This site sets a problem of mixed chemistry. A helix presents two neighboring arginines, Arg19 and Arg20, beside small residues such as Ala16 and Ser23. Next to it runs a strand, Ala31 to Gln34, with exposed backbone and the greasy side chain of Val33. Acidic residues, Glu29, Glu30, Asp36 and Glu57, lie around them. A binder has to answer charge, backbone and grease all at once.

The target is a VOC domain-containing protein from the Nitrospinae/Tectomicrobia group, and the binder is an antibody Fv with a heavy and a light chain, each numbered sequentially from its own first residue. No structure or outcome here was measured: a model predicted the structures, and each mutation's effect comes from comparing the interface scores computed for them.

Target sequence: MFEALSTVFLIGRDLAASRRFYSGILRLEEASVQGDHVRYRVGEAFLVIHAPIADEEMRAWNLEPLREPRGSGVVLTLRPADVDAAYRELKDRGAEVLFPPRDAPWGVRLFMVRDPDGFLIEVSRPAGK

Starting binder, heavy and light chains: VH: QVQLVQSGAEVKKPGASVKVSCKASGYDITEDDMHWVRQAPGQGLEWIGKIDPAFGSTHFNQKFEDRATLTVDRSTSTVYMELSSLRSEDTAVYYCAKFYNGALDYWGQGTTVTVSS VL: DIQMTQSPSSLSASVGDRVTITCRTSGNVVNSVAWYQQKPGKAPKLLIYNSKKLQDAVPSRFSGSGSGTDYTLTISSLQPEDFATYYCQHFLEYPYTFGGGTKVEIK

Folding the sequences together gives this model.
């Protein structure tokens, strides 16, 4: 039935702030830039960050208007070539790092950063032997 | 094949209003934002604002927010810019321009608005 | 508001010269910069989008570079038809301001 997870779509509070984070800090490739959203290629999938959507427009799509706090219950995982190098680069560029790289009991090396809207980004790779 | 054709030159007195049209062809007007930019004689480009023609939502440079109005007629594929309470410093060429992928990729030919007593 | 400071305001160069125009921004615009060419009496024409990408049908002698707050348009070998005024613009946040322009005159 399904072939892939093709797109993760996030609605931010401020598209400029999101672009400073995803384009400026994370240095993800902007595949397209439109008036109300930016599309990032991440491997075979896309990450889309959308500007605020008015409550009336949300309801026209039969969706509930967004509520605070945002980002609850979701963690996006990005796999770098080198977790410790990614940590140093993101910290030097001013990312809000929640904790430095650690080995988890479930076999990954990880750290976490927070985007401008509170979405959690796990930066992790399976721990090598 | 994208083409933006604007209405003709206007001469207005201070305090009047002007309404400039921008007719789009060669694409679906609801796909891309339409921006408005002006250029006073011998001066640079100044961003006025933009409209999302699909939903009619707008954003303006604060300088124009109290005097500028952007509207769309989807049935004629035409965007309108209205500027009220005209002053002599509003004398300029007014352009519409289509936004696509991070830039204004197609521009209208420009509409000269002259404000004089 | 993000200010776009463009330099020089004018320059004269010979056919075949390498011309460099700079645009400095008051805040990081994360490569959200476009470059336009405008000839007298004409509408601006898009040359470069997203700081570095060449618009279709624009000659390859035009290129864009930069990051953060410093952006550059380069004409590698100036041609007679390149006599024009050039503008930068950002699209990071409202208002989408332009640089003051650079007039390029052919000697």
């Amino acid at each position: 039935m399904f072939e892939a997870l093709s797109t993760v779509f996030l609605i931010g509070r401020d598209l400029a702030a999101s672009r400073r984070f995803y384009s400026g800090i994370l240095r993800l490739e902007e595949a397209s830039v439109q008036g109300d959203h930016v599309r990032y290629r991440v491997g075979e999938a896309f990450l889309v960050i959308h500007a605020p959507i008015a409550d009336e427009e949300m309801r026209a799509w039969n969706l509930e208007p967004l509520r605070e706090p945002r980002g609850s219950g979701v963690v996006l995982t990005l796999r770098p070539a080198d977790v410790d190098a990614a940590y140093r680069e993101l910290k030097d560029r001013g990312a809000e790092v929640l904790f430095p790289p650690r080995d988890a009991p479930w076999g990954v090396r990880l750290f976490m950063v927070r985007d401008p809207d509170g979405f959690l980004i796990e930066v992790s790779r399976p721990a090598g032997k | 094949q994208v083409q933006l054709v604007q209405s003709g030159a206007e001469v207005k007195k201070p305090g009047a209003s002007v309404k400039v049209s921008c007719k789009a062809s060669g694409y679906d007007i609801t796909e891309d934002d339409m921006h408005w930019v002006r250029q006073a004689p011998g001066q640079g480009l100044e961003w006025i604002g933009k409209i999302d023609p699909a939903f009619g939502s707008t954003h303006f440079n604060q300088k124009f927010e109290d005097r500028a109005t952007l509207t769309v007629d989807r049935s004629t594929s035409t965007v309108y810019m209205e500027l009220s309470s005209l002053r002599s410093e509003d004398t300029a060429v007014y352009y519409c321009a289509k936004f696509y992928n991070g830039a204004l990729d197609y521009w209208g030919q420009g509409t000269t608005v002259t404000v004089s007593s | 508001d993000i200010q776009m400071t463009q330099s020089p305001s004018s320059l004269s160069a010979s056919v075949g010269d390498r011309v460099t125009i700079t645009c400095r921004t008051s805040g990081n615009v994360v490569n959200s910069v476009a470059w336009y060419q405008q000839k007298p009496g004409k509408a601006p024409k898009l040359l470069i989008y997203n700081s570095k990408k060449l618009q279709d049908a624009v000659p390859s002698r035009f290129s864009g570079s930069g990051s953060g707050t410093d952006y550059t348009l380069t004409i590698s070998s100036l041609q007679p038809e390149d006599f024009a005024t050039y503008y930068c613009q950002h699209f990071l946040e409202y208002p989408y301001t332009f640089g003051g322009g650079t007039k390029v005159e052919i000697k």

The starting binder is the first parent. Each mutant is built on the current parent and replaces it only if predicted to be better. Try guessing each outcome from the heading.

## Light N50L

N50L is predicted to render the binder more potent at binding the target, so it becomes the parent. Position 50 is in CDR-L2. The old Asn50 only grazes the target's Val33, while Leu50 rests firmly against it. Light Leu92 also gains contact with Arg20. A likely reason is that a greasy side chain suits Val33 better than a polar one.

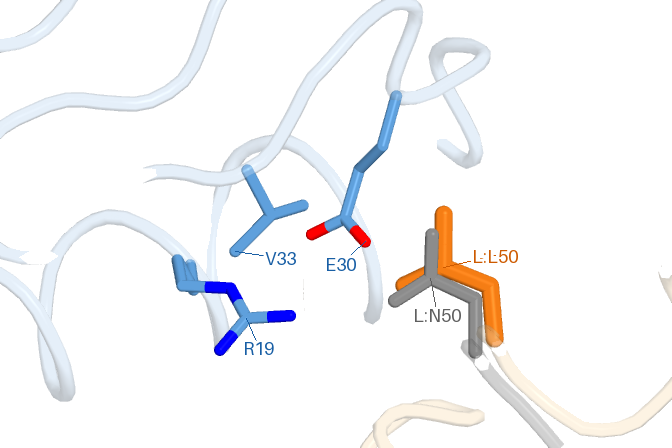
Light N50L beside target residues Arg19, Glu30 and Val33, with the old side chain in gray, the new one in orange and the target in blue. Throughout, dashed lines are the polar contacts of just the one model drawn; the text follows the consensus of the predictions, so the two can differ.

## Light V30P

Against the target, the V30P mutant is predicted to perform worse than the parent, which stays. Val30, in CDR-L1, sits against Arg20 and Ser23. Pro30 keeps Ser23, touches Gly24 and loses Arg20. Light Asn31 gains a hydrogen bond to Glu30, but this does not appear to make up the difference. Proline's rigid ring may fit this loop less well.

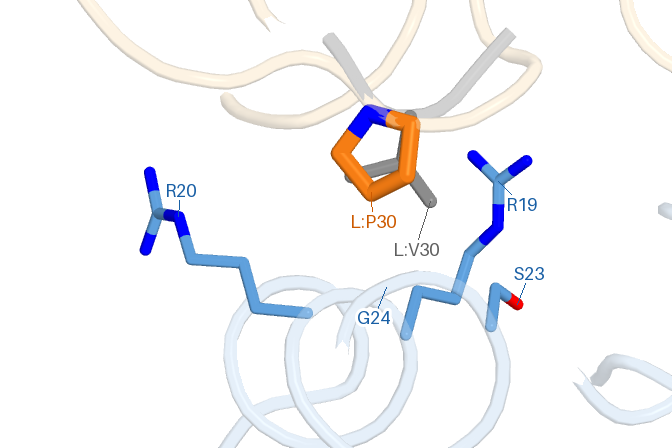
Light V30P near target residues Arg19, Arg20, Ser23 and Gly24.

## Light E93F

The way I see it, E93F is a large predicted loss for binding, and the parent is kept. Glu93, in CDR-L3, forms a salt bridge with the target's Arg20. The model cannot place Phe93 with any certainty, so its contacts are unknown. The simplest inference is about charge: phenylalanine has none to offer an arginine.

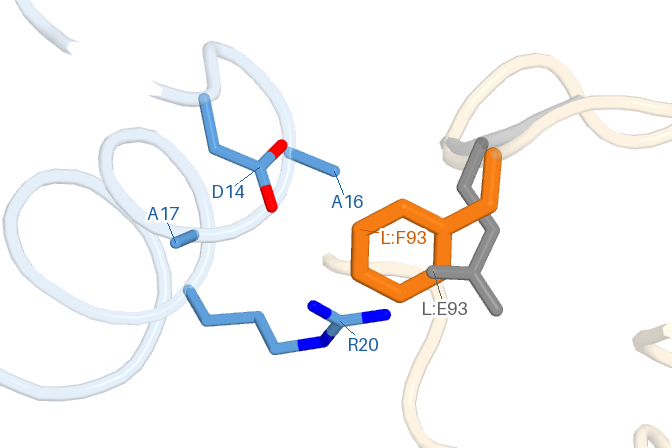
Light E93F, laid onto the earlier design's pose, near target residues Asp14, Ala16, Ala17 and Arg20.

## Heavy N101Y

The N101Y mutant's grip on the target is predicted to be much looser than before, so the parent stands. Asn101, in CDR-H3, does several jobs. It lies against Ser32, its side chain hydrogen-bonds to the backbone of Val33, and its own backbone bonds with the backbone of Val33 and with Gln34. Tyr101 has no reliable modelled position. Tyrosine is far larger than asparagine, and probably too bulky for so close a fit.

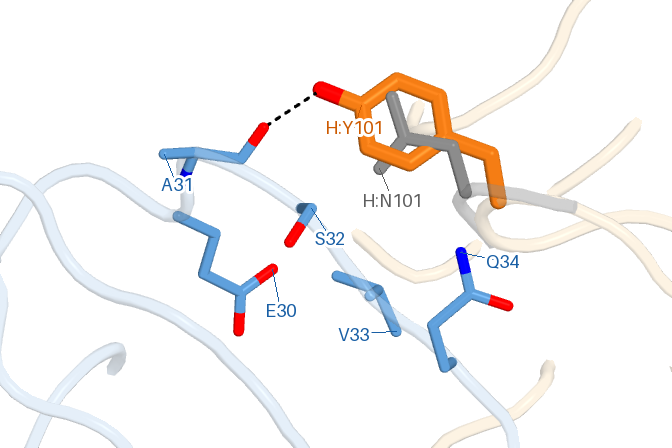
Heavy N101Y near target residues Glu30, Ala31, Ser32, Val33 and Gln34.

## Heavy D32E/F99L

It is binding to the target that is assessed for D32E/F99L, and this mutant is predicted to bind less strongly than the parent, which remains in place. Asp32, in CDR-H1, skims Gln34; Glu32 makes no steady contact. In CDR-H3, Phe99 covers Gln34 and Gly35, whereas Leu99 covers only Gln34. The smaller side chain may simply reach less surface, but the two mutations are not separated here.

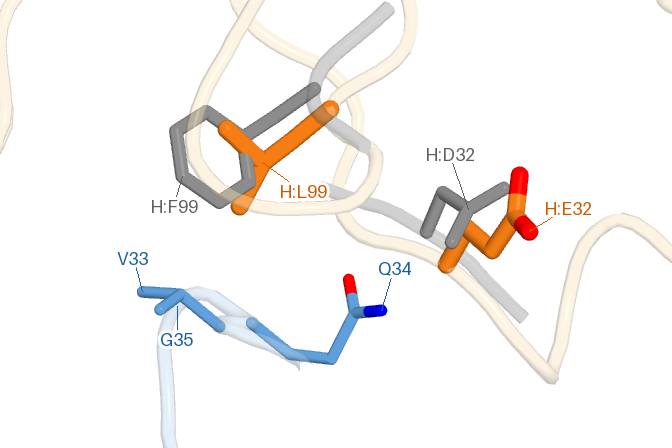
Heavy D32E/F99L near target residues Val33, Gln34 and Gly35.

## Light V30T/L50R

The computed interface score for V30T/L50R against the target is likely far worse than the parent's, and the parent carries on. Thr30 makes only glancing contact with the helix and its surroundings, where Val30 sat squarely on Arg20 and Ser23. Arg50 still lies along Val33 and adds hydrogen bonds to the backbone of Glu30 and Ala31. Heavy Phe99 also reaches Val33. The weakened contact at position 30 is a plausible cause, though the pair cannot prove it.

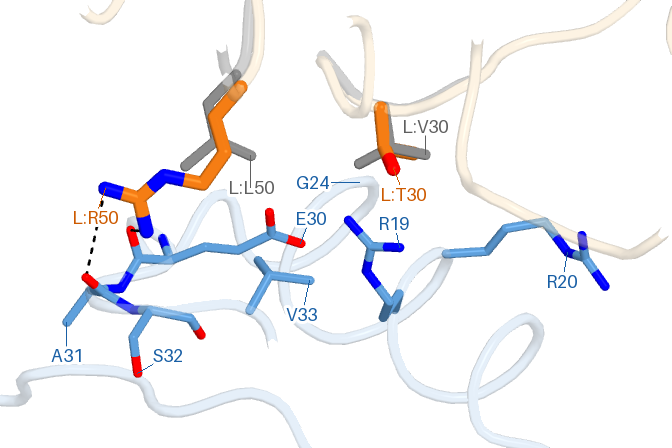
Light V30T/L50R near target residues Arg19, Arg20, Gly24, Glu30, Ala31, Ser32 and Val33.

## Heavy F99Y/Light L92E

F99Y/L92E is predicted to render the binder much less potent at binding the target; the parent is unchanged. In the parent, heavy Phe99 covers Gln34 and Gly35, and light Leu92, in CDR-L3, nestles against Ala16 and Arg20. Neither replacement is placed confidently. Both add polarity where the parent has a greasy side chain, which may be the trouble, but the blame cannot be divided.

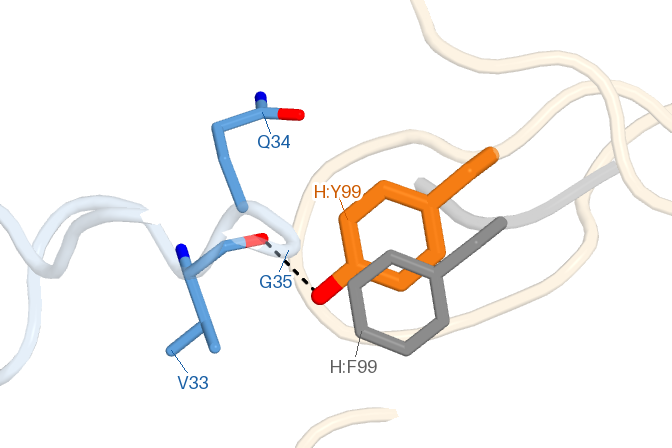
Heavy F99Y near target residues Val33, Gln34 and Gly35.

## Light L50F

Against the target, the L50F mutant is predicted to perform worse than the parent, which is retained. Phe50 still rests on Val33, and heavy Phe99 now touches that residue too. Light Val30, however, loses its contact with Ser23. Grease alone is evidently not enough at position 50; the bulkier ring may disturb its surroundings.

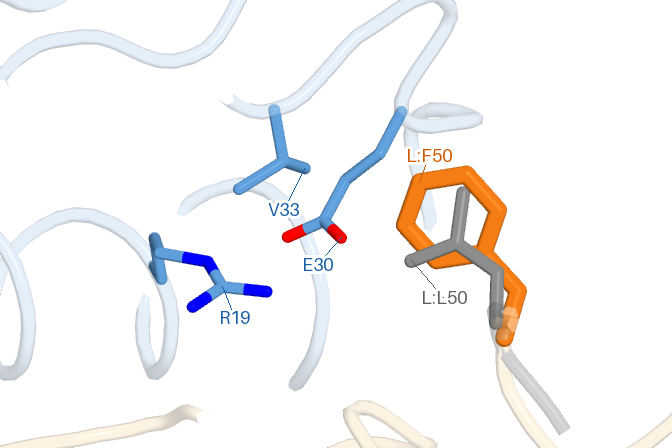
Light L50F near target residues Arg19, Glu30 and Val33.

## Heavy Y100A/Light L50R

The way I see it, Y100A/L50R is a predicted non-event for binding, and the parent stays. Heavy Tyr100, in CDR-H3, lies on Gln34; Ala100 merely brushes Val33 and Gln34. Heavy Asn101 also loses its contact with Ser32 and its side-chain hydrogen bond to the backbone of Val33. On the light chain, Arg50 keeps hold of Val33 and gains a hydrogen bond to the backbone of Glu30. Gains and losses may cancel, but the pair does not show which mutation does what.

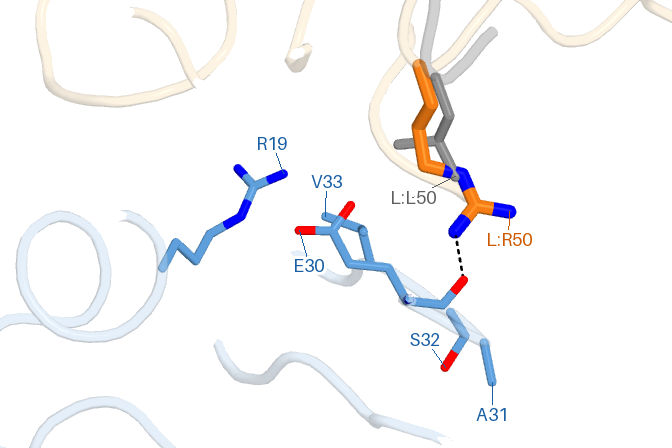
Light L50R near target residues Arg19, Glu30, Ala31, Ser32 and Val33.

## Heavy G102A

The G102A mutant's grip on the target is predicted to be about as tight as before, so the parent is not replaced. Gly102, in CDR-H3, shares a backbone-to-backbone hydrogen bond with Val33. Ala102 keeps it and adds a small contact with the Val33 side chain. One extra methyl seems to be tolerated here, without a clear benefit.

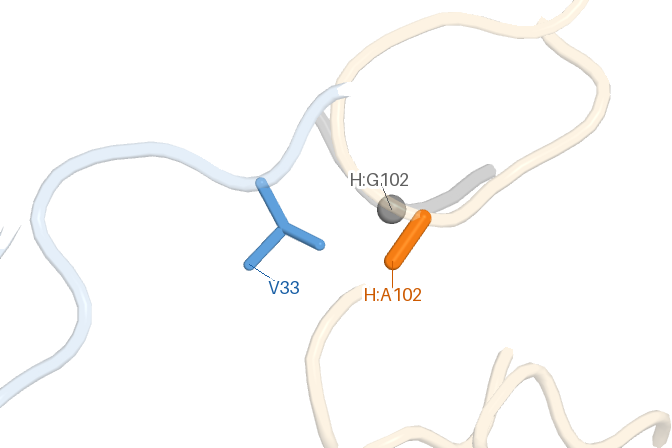
Heavy G102A near target residue Val33.

## Heavy D32Q

It is binding to the target that is assessed for D32Q, and the mutant is predicted to bind about as strongly as the parent, which is kept. Asp32 has only a fleeting contact with Gln34, and Gln32 has no steady contact at all. With so little at stake, a change from charged to neutral likely has little to disturb.

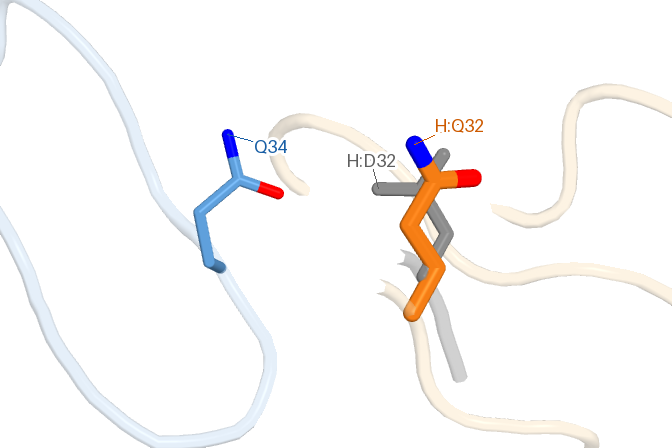
Heavy D32Q near target residue Gln34.

## Light V30Y/F91Y

The computed interface score for V30Y/F91Y against the target is likely far worse than the parent's, so the parent holds. Val30 sits on Arg20 and Ser23, while Phe91, in CDR-L3, uses its backbone to hydrogen-bond with Arg19. Neither tyrosine can be placed with confidence. Tyr30 is much larger than valine and may not fit, but the damage cannot be assigned to one mutation.

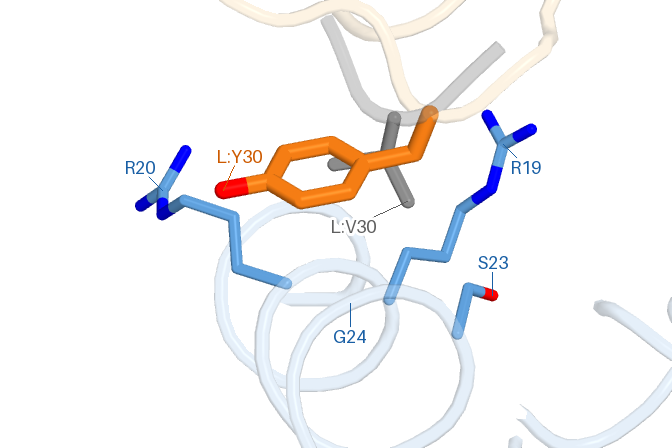
Light V30Y near target residues Arg19, Arg20, Ser23 and Gly24.

## Heavy F99Y/N101G

F99Y/N101G is predicted to render the binder far less potent at binding the target, and the parent remains. Phe99 had covered Gln34 and Gly35, and Asn101 had held the strand through side chain and backbone. The model settles on no dependable position for either new residue. Glycine has no side chain to replace asparagine's hydrogen bond, a likely part of the loss, though F99Y may share in it.

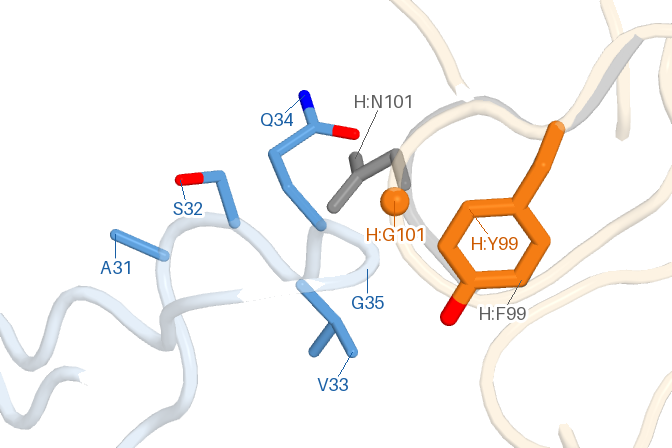
Heavy F99Y/N101G, laid onto the earlier design's pose, near target residues Ala31, Ser32, Val33, Gln34 and Gly35.

## Heavy D52K/F55L

Against the target, the D52K/F55L mutant is predicted to perform better than the parent, and it becomes the new parent. Both positions are in CDR-H2. Asp52 sits close to the target's Asp36, negative facing negative; Lys52 forms a salt bridge with it instead. Leu55 stays against Glu57, just as Phe55 did. Swapping repulsion for attraction is the more visible change, but F55L came along with it, so the credit is unresolved.

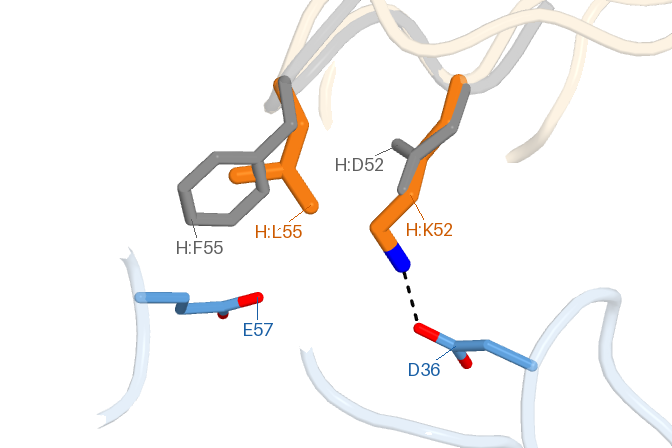
Heavy D52K/F55L near target residues Asp36 and Glu57.

## Heavy G102S/Light V30P

The way I see it, G102S/V30P is a large predicted loss for binding, and the parent stays. Heavy Gly102 had its backbone bond to Val33, and light Val30 its contacts with Arg20 and Ser23. Neither Ser102 nor Pro30 is placed reliably. V30P was already predicted to hurt by itself on the earlier parent; whether G102S adds to the harm is not isolated.

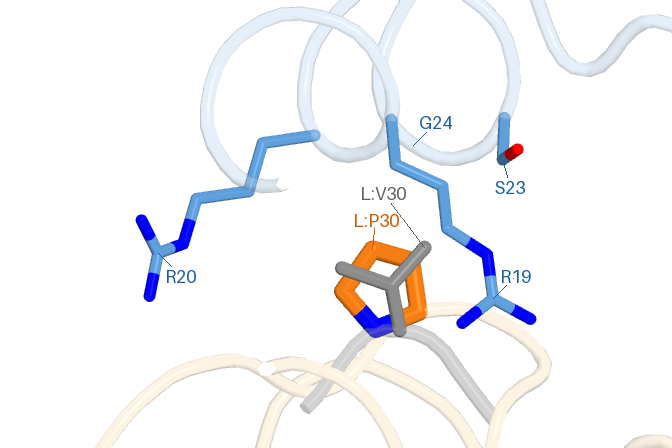
Light V30P near target residues Arg19, Arg20, Ser23 and Gly24.

## Heavy D32N/Light V30P

The D32N/V30P mutant's grip on the target is predicted to be looser than before, so the parent is kept. Heavy Asn32 brushes Gln34 much as Asp32 did. Light Pro30 again gives up Arg20 for Gly24 while keeping Ser23, and light Asn31 again bonds to Glu30. The pattern matches V30P alone, which suggests, without proving, that proline is the main problem.

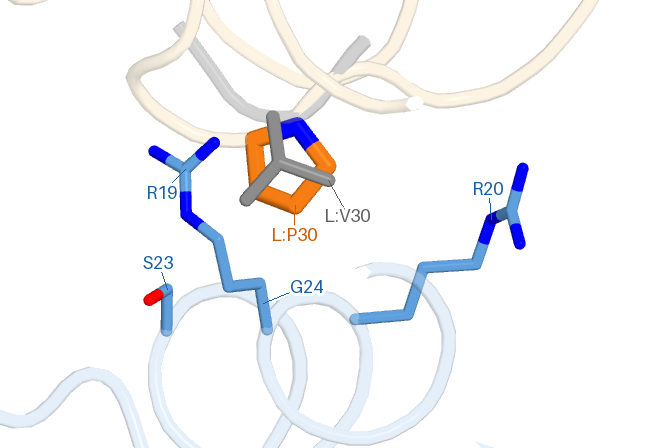
Light V30P near target residues Arg19, Arg20, Ser23 and Gly24.

## The best design and what the site wants

The overall best is the parent carrying light N50L with heavy D52K/F55L. It is predicted to bind far better than the starting binder, and the model is moderately confident in its interface.

Final binder, heavy and light chains: VH: QVQLVQSGAEVKKPGASVKVSCKASGYDITEDDMHWVRQAPGQGLEWIGKIKPALGSTHFNQKFEDRATLTVDRSTSTVYMELSSLRSEDTAVYYCAKFYNGALDYWGQGTTVTVSS VL: DIQMTQSPSSLSASVGDRVTITCRTSGNVVNSVAWYQQKPGKAPKLLIYLSKKLQDAVPSRFSGSGSGTDYTLTISSLQPEDFATYYCQHFLEYPYTFGGGTKVEIK

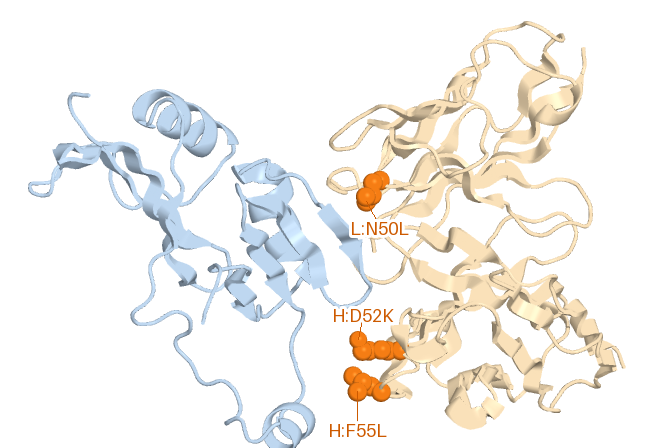
The whole final complex, with the target in pale blue, the binder in pale orange and the side chains that differ from the start as orange spheres.

On the light chain, the predictions favor leucine at 50, against Val33: asparagine and phenylalanine both fare worse, and arginine, seen only in pairs, never improves on it. They favor glutamate at 93, to pair with Arg20. Position 30 favors valine; proline is predicted to be worse alone, and threonine and tyrosine appear only in pairs that do much worse. Leu92 and the backbone of Phe91 also serve the helix, though changes there were tested only in pairs.

On the heavy chain, Asn101 looks central to holding the strand: tyrosine alone is predicted to be very costly. Position 99 favors a large, greasy phenylalanine, with the caution that leucine and tyrosine were tried only alongside other mutations. Position 102 should stay small, since alanine is tolerated and serine is unresolved. Position 32 matters little. Lysine at 52 suits Asp36, and leucine at 55 is compatible with Glu57, though the two were tested together.

What to avoid, then, is negative charge facing Asp36, loss of the negative charge facing Arg20, and bulk at heavy 101, where the binder meets the strand closely.